# Fitting a nanobody to the aromatic and acidic surface of RsfS

This site on the ribosomal silencing factor RsfS, from Aquificota, posed a mixed chemical problem. Tryptophans, tyrosines and aliphatic side chains lay among serines and carboxylates, so a binder had to cover greasy surface without leaving polar groups stripped of water and unpaired.

Target sequence: METLEILKKIVEKAEEKKGEDIVALEIGKVSPIADYMIILSGSVPVHTRAICDNIIAGLKEYGVIPQHLEGYNEGRWIAIDYGDIMVNIFLPEIRDYYKLEWLWSDAPRVELDYKAAES

Starting nanobody (VHH): QVQLVESGGGVVQPGRSLRLSCAASGFTYSYSFMGWYRQAPGKQRELVASISEETGGTNYADSVKGRFTISRDNSKNTMYLQMNSLKPEDTAVYYCAKMEFYKGMLPDEYWGQGTQVTVSS

The predicted pose of the binder on its target:
Amino acid sequence: METLEILKKIVEKAEEKKGEDIVALEIGKVSPIADYMIILSGSVPVHTRAICDNIIAGLKEYGVIPQHLEGYNEGRWIAIDYGDIMVNIFLPEIRDYYKLEWLWSDAPRVELDYKAAES
Amino acid sequence: QVQLVESGGGVVQPGRSLRLSCAASGFTYSYSFMGWYRQAPGKQRELVASISEETGGTNYADSVKGRFTISRDNSKNTMYLQMNSLKPEDTAVYYCAKMEFYKGMLPDEYWGQGTQVTVSS
């Protein structure tokens, strides 16, 4: 599976569980840390965990397994490391506190089919 | 080890300007930003301006956009916040911060001690 196809699948699985304000940044243009970073919100910890679970389960069907998972138990900021793609699932107040997008505001945004009208 | 020291706070009338300074020491780390957070009484600390260590890109909260300007003098390893057209709503303790991000890990946060800005007649 190509990296962009994996990215699109991640967004699809987040949408299935009502992930909010989904942003994908092509950070590979400005950083060697990863090719893409996905940032989204869930309203409460049970919601962020449900989004995380659906992403992981959905990608497992294609043999794509995370290398690392952080923050799952607390559900305030869940980070899923897929190597070339980093996924970040925040409570809204935690997302606003860290402003992770501001680190790579110069990176191109990936046009997402479901989010084209909102970006 | 990263150390941050703020200066430049004070009491000013509405419509006036202040410039905050943040002297930084320690090694630079490219996957990070430096920024200014503020905390008003009874409110949560909020990020109001940042400058990326990786790209030099700047960002602002909507409440300060057009009035505040963040900048950096790399020769002095000092970050500045120029605050123009100050309003009573800008009254807060202002903190210089550095956020160092890591792949698959929560960030390291470094904070100054804070400098009080009070805007009142």

All structures and outcomes here were computed predictions, and none was measured in a laboratory. Numbering runs sequentially along each chain, without an antibody scheme, and residues belong to the binder unless assigned to the target. Each candidate was made from and compared with the current lead, initially the starting nanobody.

## E54S/P107G

E54 in CDR2 hydrogen-bonded to target S31 and W104, while P107 in CDR3 rested against target W77 and Y98. Replacing both was predicted to make a looser binder, and the pair was dropped.

Neither small replacement kept a steady contact, and S52 and K103 lost their hydrogen bonds to the target backbone. Trimming both loops probably removed support for neighbouring residues as well.

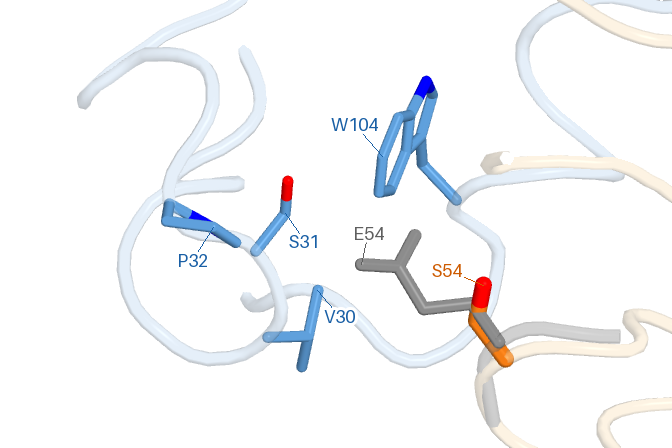
E54S beside target V30, S31, P32 and W104, with the old side chain gray, the new one orange and target residues blue. The close-ups each come from a single predicted structure, whose polar contacts are dashed; the discussion ignores those that don't recur across predictions.

## N59G/F101R

N59 in CDR2 hydrogen-bonded to the target's S105 and W102 backbone. F101 in CDR3 lay among target W77, L100 and L103. Predicted engagement waned sharply, leaving the starting design in the lead.

The candidate could not be placed reliably, so its contacts were unknown. A charge in a hydrophobic patch and the loss of the asparagine amide were both plausible causes.

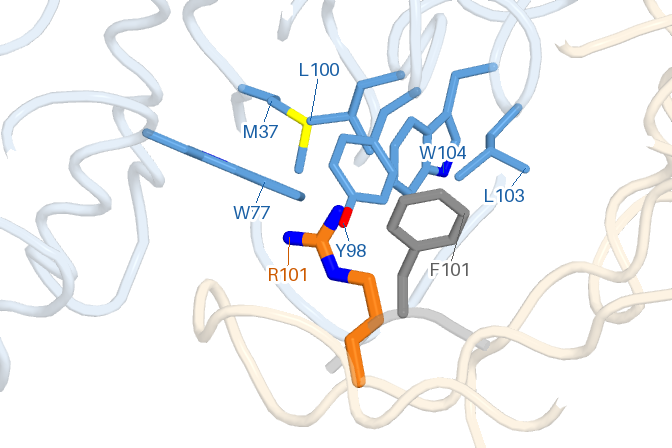
F101R with target M37, W77, Y98, L100, L103 and W104.

## S52A/M105R

S52 in CDR2 touched target L103 and hydrogen-bonded to its backbone, whereas M105 in CDR3 had no consistent partner. The predicted call was essentially unchanged binding, and the candidate was not adopted.

A52 only grazed target L103. R105 and L106 both met target E70, the latter adding a backbone hydrogen bond, while E109 lost its bond to target Y97. Gains and losses may have cancelled.

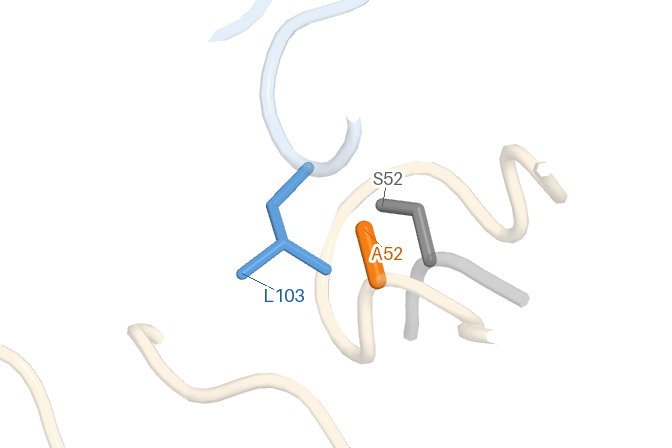
S52A next to target L103.

## S50Y/N59I

In CDR2, S50 brushed target W102, and N59 bonded to the target's W102 backbone and S105. Introduced together, these replacements impaired modelled binding and were discarded.

Y50 reached target L103, and I59 lay against target W102 and L103, but isoleucine could not reproduce the amide's hydrogen bonds. S52 and E54 also lost bonds, and F101 left target W77. Extra hydrophobic contact apparently did not repay those losses.

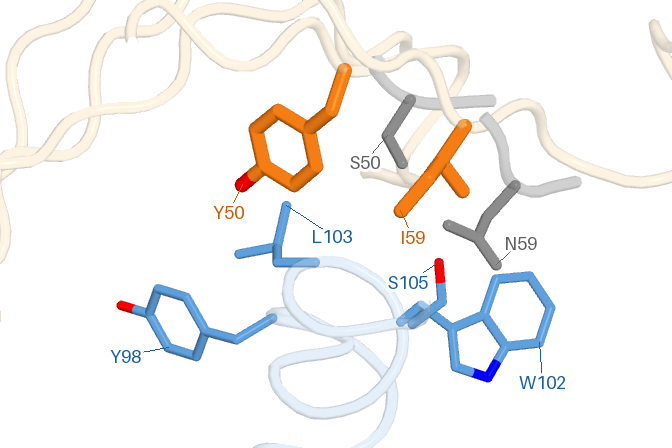
N59I and S50Y with target Y98, W102, L103 and S105.

## T55A/K103L/E109S

T55 in CDR2 touched target V30. In CDR3, K103 bonded to the backbone of target I33 and G83 beside target D81, and E109 bonded to target Y97 and Y98. The replacements left the predicted hold far looser, and none was kept.

No trustworthy pose emerged. Removing polar attachments from separate parts of CDR3 could explain that, although the blame could not be apportioned.

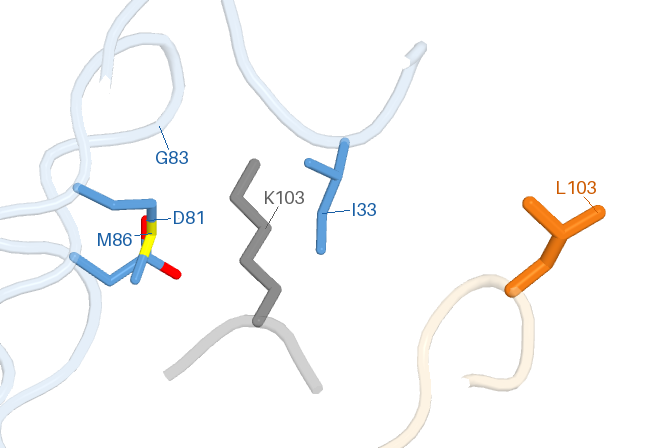
K103L, laid onto the earlier design's pose, with target I33, D81, G83 and M86.

## M99V/K103H

M99 in CDR3 leaned on target Y98, while K103 spanned target I33, D81, G83 and M86. This candidate lost predicted affinity, so the current lead stood.

V99 scarcely reached target Y98. H103 hydrogen-bonded to target D81 but gave up lysine's backbone bonds. Both replacements were shorter, and histidine is usually uncharged, so lost reach or charge may have mattered.

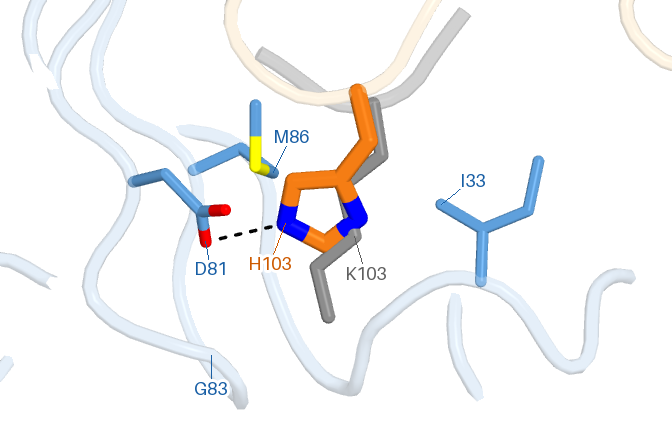
K103H with target I33, D81, G83 and M86.

## G57H/M99L

G57 in CDR2 made only glancing contact with target D106, and M99 lay against target Y98. The pair was predicted to make a tighter binder and became the current lead.

H57 hydrogen-bonded to target S105 and rested on target D106, while L99 skimmed target Y98 and L103. F33 gained target W104, and M105 and L106 engaged target E70, although Y37, S52 and E54 lost hydrogen bonds. A polar ring where glycine had offered no side chain plausibly helped, but neither replacement was tested alone.

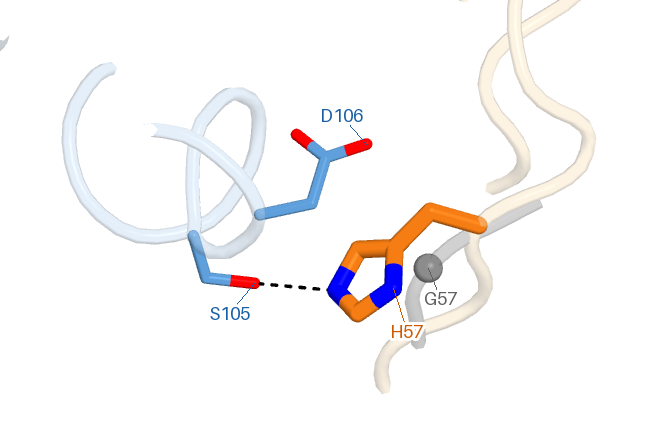
G57H beside target S105 and D106.

## H57R/L106S

H57 bonded to target S105. L106 in CDR3 covered target E70, W77 and A79, also bonding to that glutamate through its backbone. Computed engagement waned, and G57H/M99L remained the lead.

R57 stayed against target D106 without the serine bond. S106 added a hydrogen bond to target E70 and still touched target W77, but lost the other packing. Complementary charge and a new hydroxyl seemed poor compensation for the fit of histidine and leucine.

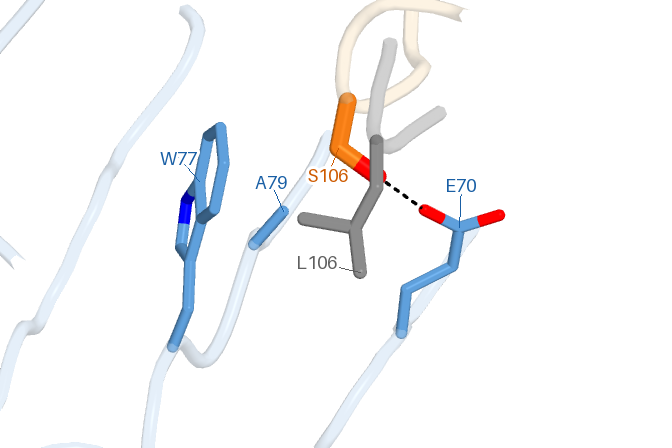
L106S with target E70, W77 and A79.

## E54Y/T55E

E54 now hardly met target V30, while T55 touched it and hydrogen-bonded to target D106. The predicted call was reduced binding, and the pair was set aside.

Y54 settled against target V30, and several CDR2 residues bonded to target D106. However, E55 brought its own negative charge close to that aspartate, and H57 lost its bond to target S105. Repulsion and loop rearrangement probably outweighed the new bonds.

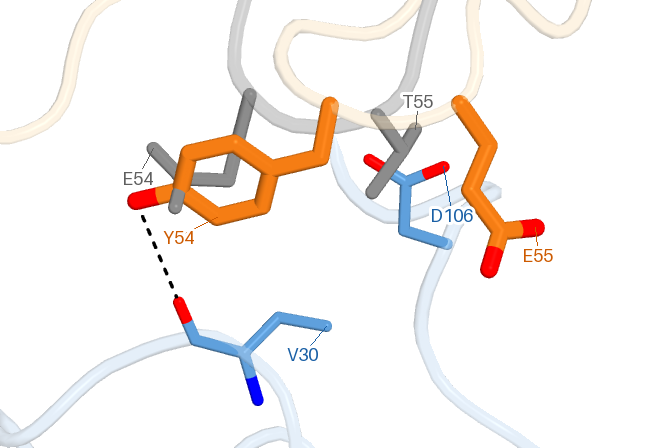
T55E and E54Y with target V30 and D106, the old binder laid onto the new pose.

## P107L/E109Y

Late in CDR3, P107 sat against target W77, and E109 both touched and hydrogen-bonded to target Y98. When introduced, these replacements severely impaired predicted binding and were not retained.

L107 found no stable partner, and Y109 touched target Y98 without bonding. L106 lost target E70, and K103 lost its bond to target G83. Proline's rigidity may have helped position the wider loop, though the missing carboxylate could also have contributed.

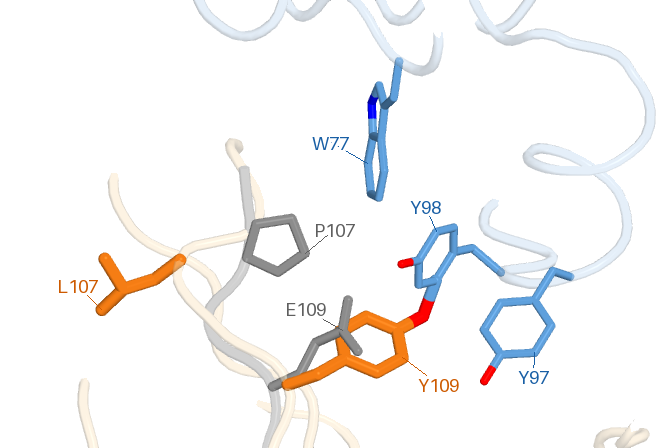
E109Y and P107L with target W77, Y97 and Y98.

## L99M/L106G

L99 lightly touched target Y98 and L103, while L106 lay across target E70, W77 and A79. The replacements left the modelled hold much looser, and the lead was unchanged.

M99 had no lasting contact, and G106 only grazed target W77. Despite some gains elsewhere, F33 lost target W104 and K103 lost its bond to target G83. Glycine likely left hydrophobic surface uncovered and made the loop floppier, but the return to methionine could have shared the cost.

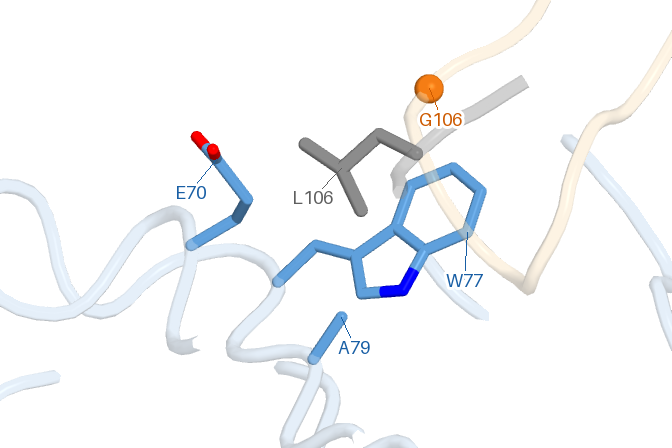
L106G with target E70, W77 and A79.

## Y31T/M105R

Y31 in CDR1 rested on target S31 and P32, and M105 on target E70. This candidate gained predicted affinity, and both replacements were carried forward.

T31 hydrogen-bonded to target S31 and touched target W104, suggesting that a compact side chain with hydroxyl and methyl groups suited this spot. R105 merely skirted target H68, E70 and M86. Framework R45 gained target Y97, and F101 gained target M37. The neutral result for S52A/M105R pointed toward threonine as the contributor, without isolating it.

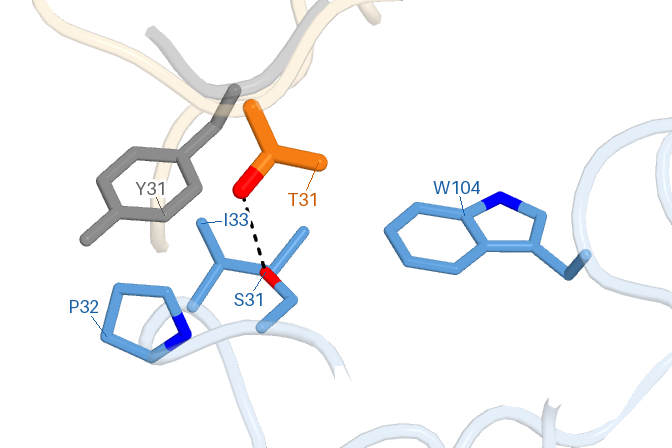
Y31T with target S31, P32, I33 and W104.

## F33L/F101W/K103M

F33 in CDR1 contacted target L103 and W104, and F101 nestled among those and target I33, M37 and L100. K103 touched target I33 and bonded to the target's G83 backbone. The combination was predicted to make a far looser binder and was dropped.

L33 kept the same partners, but W101 lost target M37 and L103, and M103 made no persistent contact. The larger ring may have fitted poorly, while methionine lacked lysine's hydrogen-bonding amine.

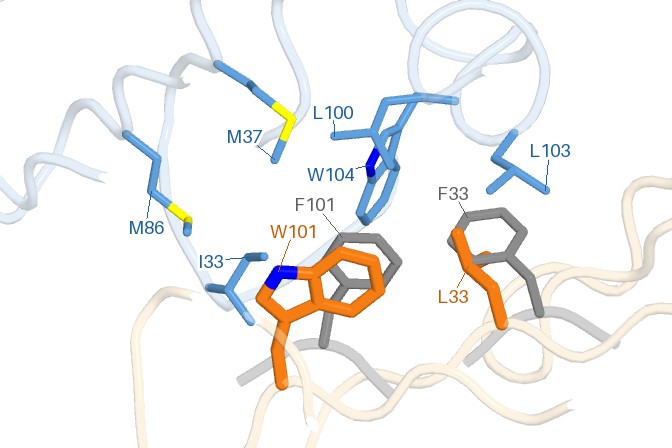
F101W and F33L with target I33, M37, M86, L100, L103 and W104.

## E54Q/E100V/Y102S

E54 brushed target V30. In CDR3, E100 had no regular partner and Y102 only grazed target I33. Predicted engagement intensified, and this candidate became the current lead.

The new residues were equally peripheral, while N59 lost a hydrogen bond to target W102 and F101 lost target I33. The contacts therefore did not explain the gain. Shedding negative charge near a site bearing several carboxylates was one possibility.

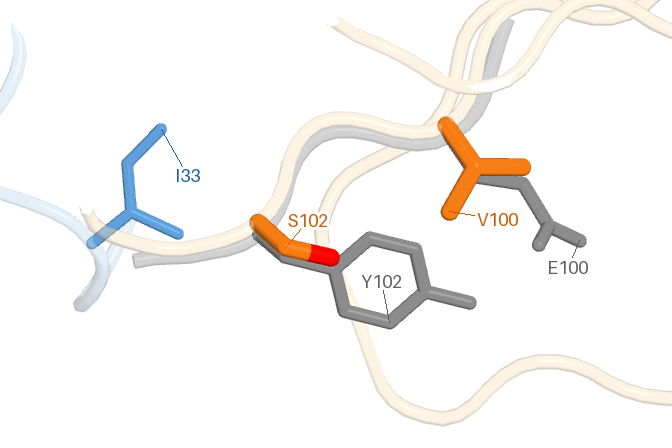
Y102S and E100V with target I33.

## T31Y/T55Y/G104D

T31 bonded to target S31, and T55 touched target V30 while bonding to target D106. G104 in CDR3 lay loosely by target H68, E70, D81 and M86. The predicted call was greatly reduced binding, so the lead stayed.

Y31 traded the serine bond for one to the target's L103 backbone. Y55 left target V30 and bonded to target D106 through its backbone instead. D104 made faint contact with target H68 and D81. An acid in this acidic neighbourhood may have compounded the loss of both threonines.

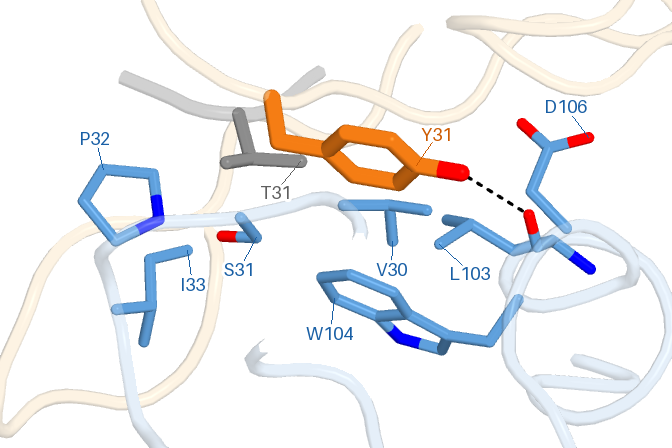
T31Y with target S31, L103, W104 and nearby residues.

## T31Y/E109V

T31 contacted target S31 and W104, and E109 hydrogen-bonded to target Y98. Together, the replacements impaired computed binding and were not carried forward.

Y31 lay against target V30 and S31 without a hydrogen bond, V109 scarcely reached target Y98, and T55 lost target V30. Either missing hydrogen bond could have contributed to the decline.

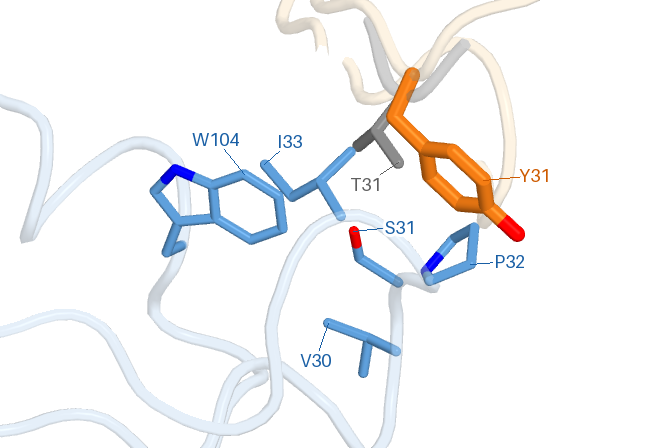
T31Y with target V30, S31, P32, I33 and W104.

## T31Y/H57F/K103R

T31 and H57 hydrogen-bonded to target S31 and S105, respectively. K103 formed a salt bridge with target D81 and bonded to the target's G83 backbone. The replacements left the predicted hold looser, and the current lead was retained.

Y31 shifted to target P32 and I33. F57 preserved histidine's packing without its hydrogen bond, and R103 bonded to the backbone of target I33 and G83 but lost the salt bridge. Each replacement surrendered a polar interaction, which likely explained the result.

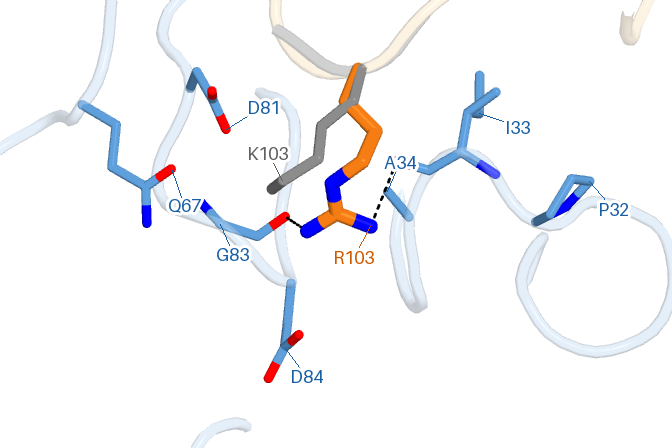
K103R with target I33, D81, G83 and neighbouring residues.

## The resulting design and what the target favored

The best design came from the E54Q/E100V/Y102S candidate and carried Y31T/E54Q/G57H/M99L/E100V/Y102S/M105R in all. It was predicted to bind far better than the start, with a confidently modelled interface.

Final sequence: QVQLVESGGGVVQPGRSLRLSCAASGFTYSTSFMGWYRQAPGKQRELVASISEQTGHTNYADSVKGRFTISRDNSKNTMYLQMNSLKPEDTAVYYCAKLVFSKGRLPDEYWGQGTQVTVSS

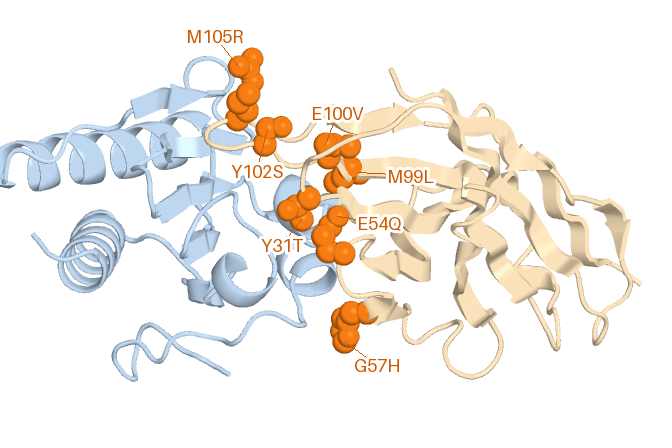
The whole final complex, with the target pale blue, the binder pale orange and side chains that differ from the start as orange spheres.

The predictions favored a closely fitted hydrophobic centre: phenylalanine at binder position 101 against target M37, L100, L103 and W104, with leucine at 106 and proline at 107 over target W77. F33 and L99 extended that surface, while framework Y37, R45, L47 and A61 covered target Y97 and W102.

Around it, they favored specific polar partners. These were threonine at 31 for target S31, threonine at 55 for target D106, histidine at 57 and asparagine at 59 for target S105, lysine at 103 for target D81 and G83, and glutamate at 109 for target Y98.

They disfavored charge or extra bulk at binder position 101, small residues at 106, losing the proline at 107 or the lysine at 103, and new acids near target D81 or D106. Exchanging the polar partners for hydrophobic packing also fared poorly. Because every candidate combined replacements, these preferences for individual positions remained inferences.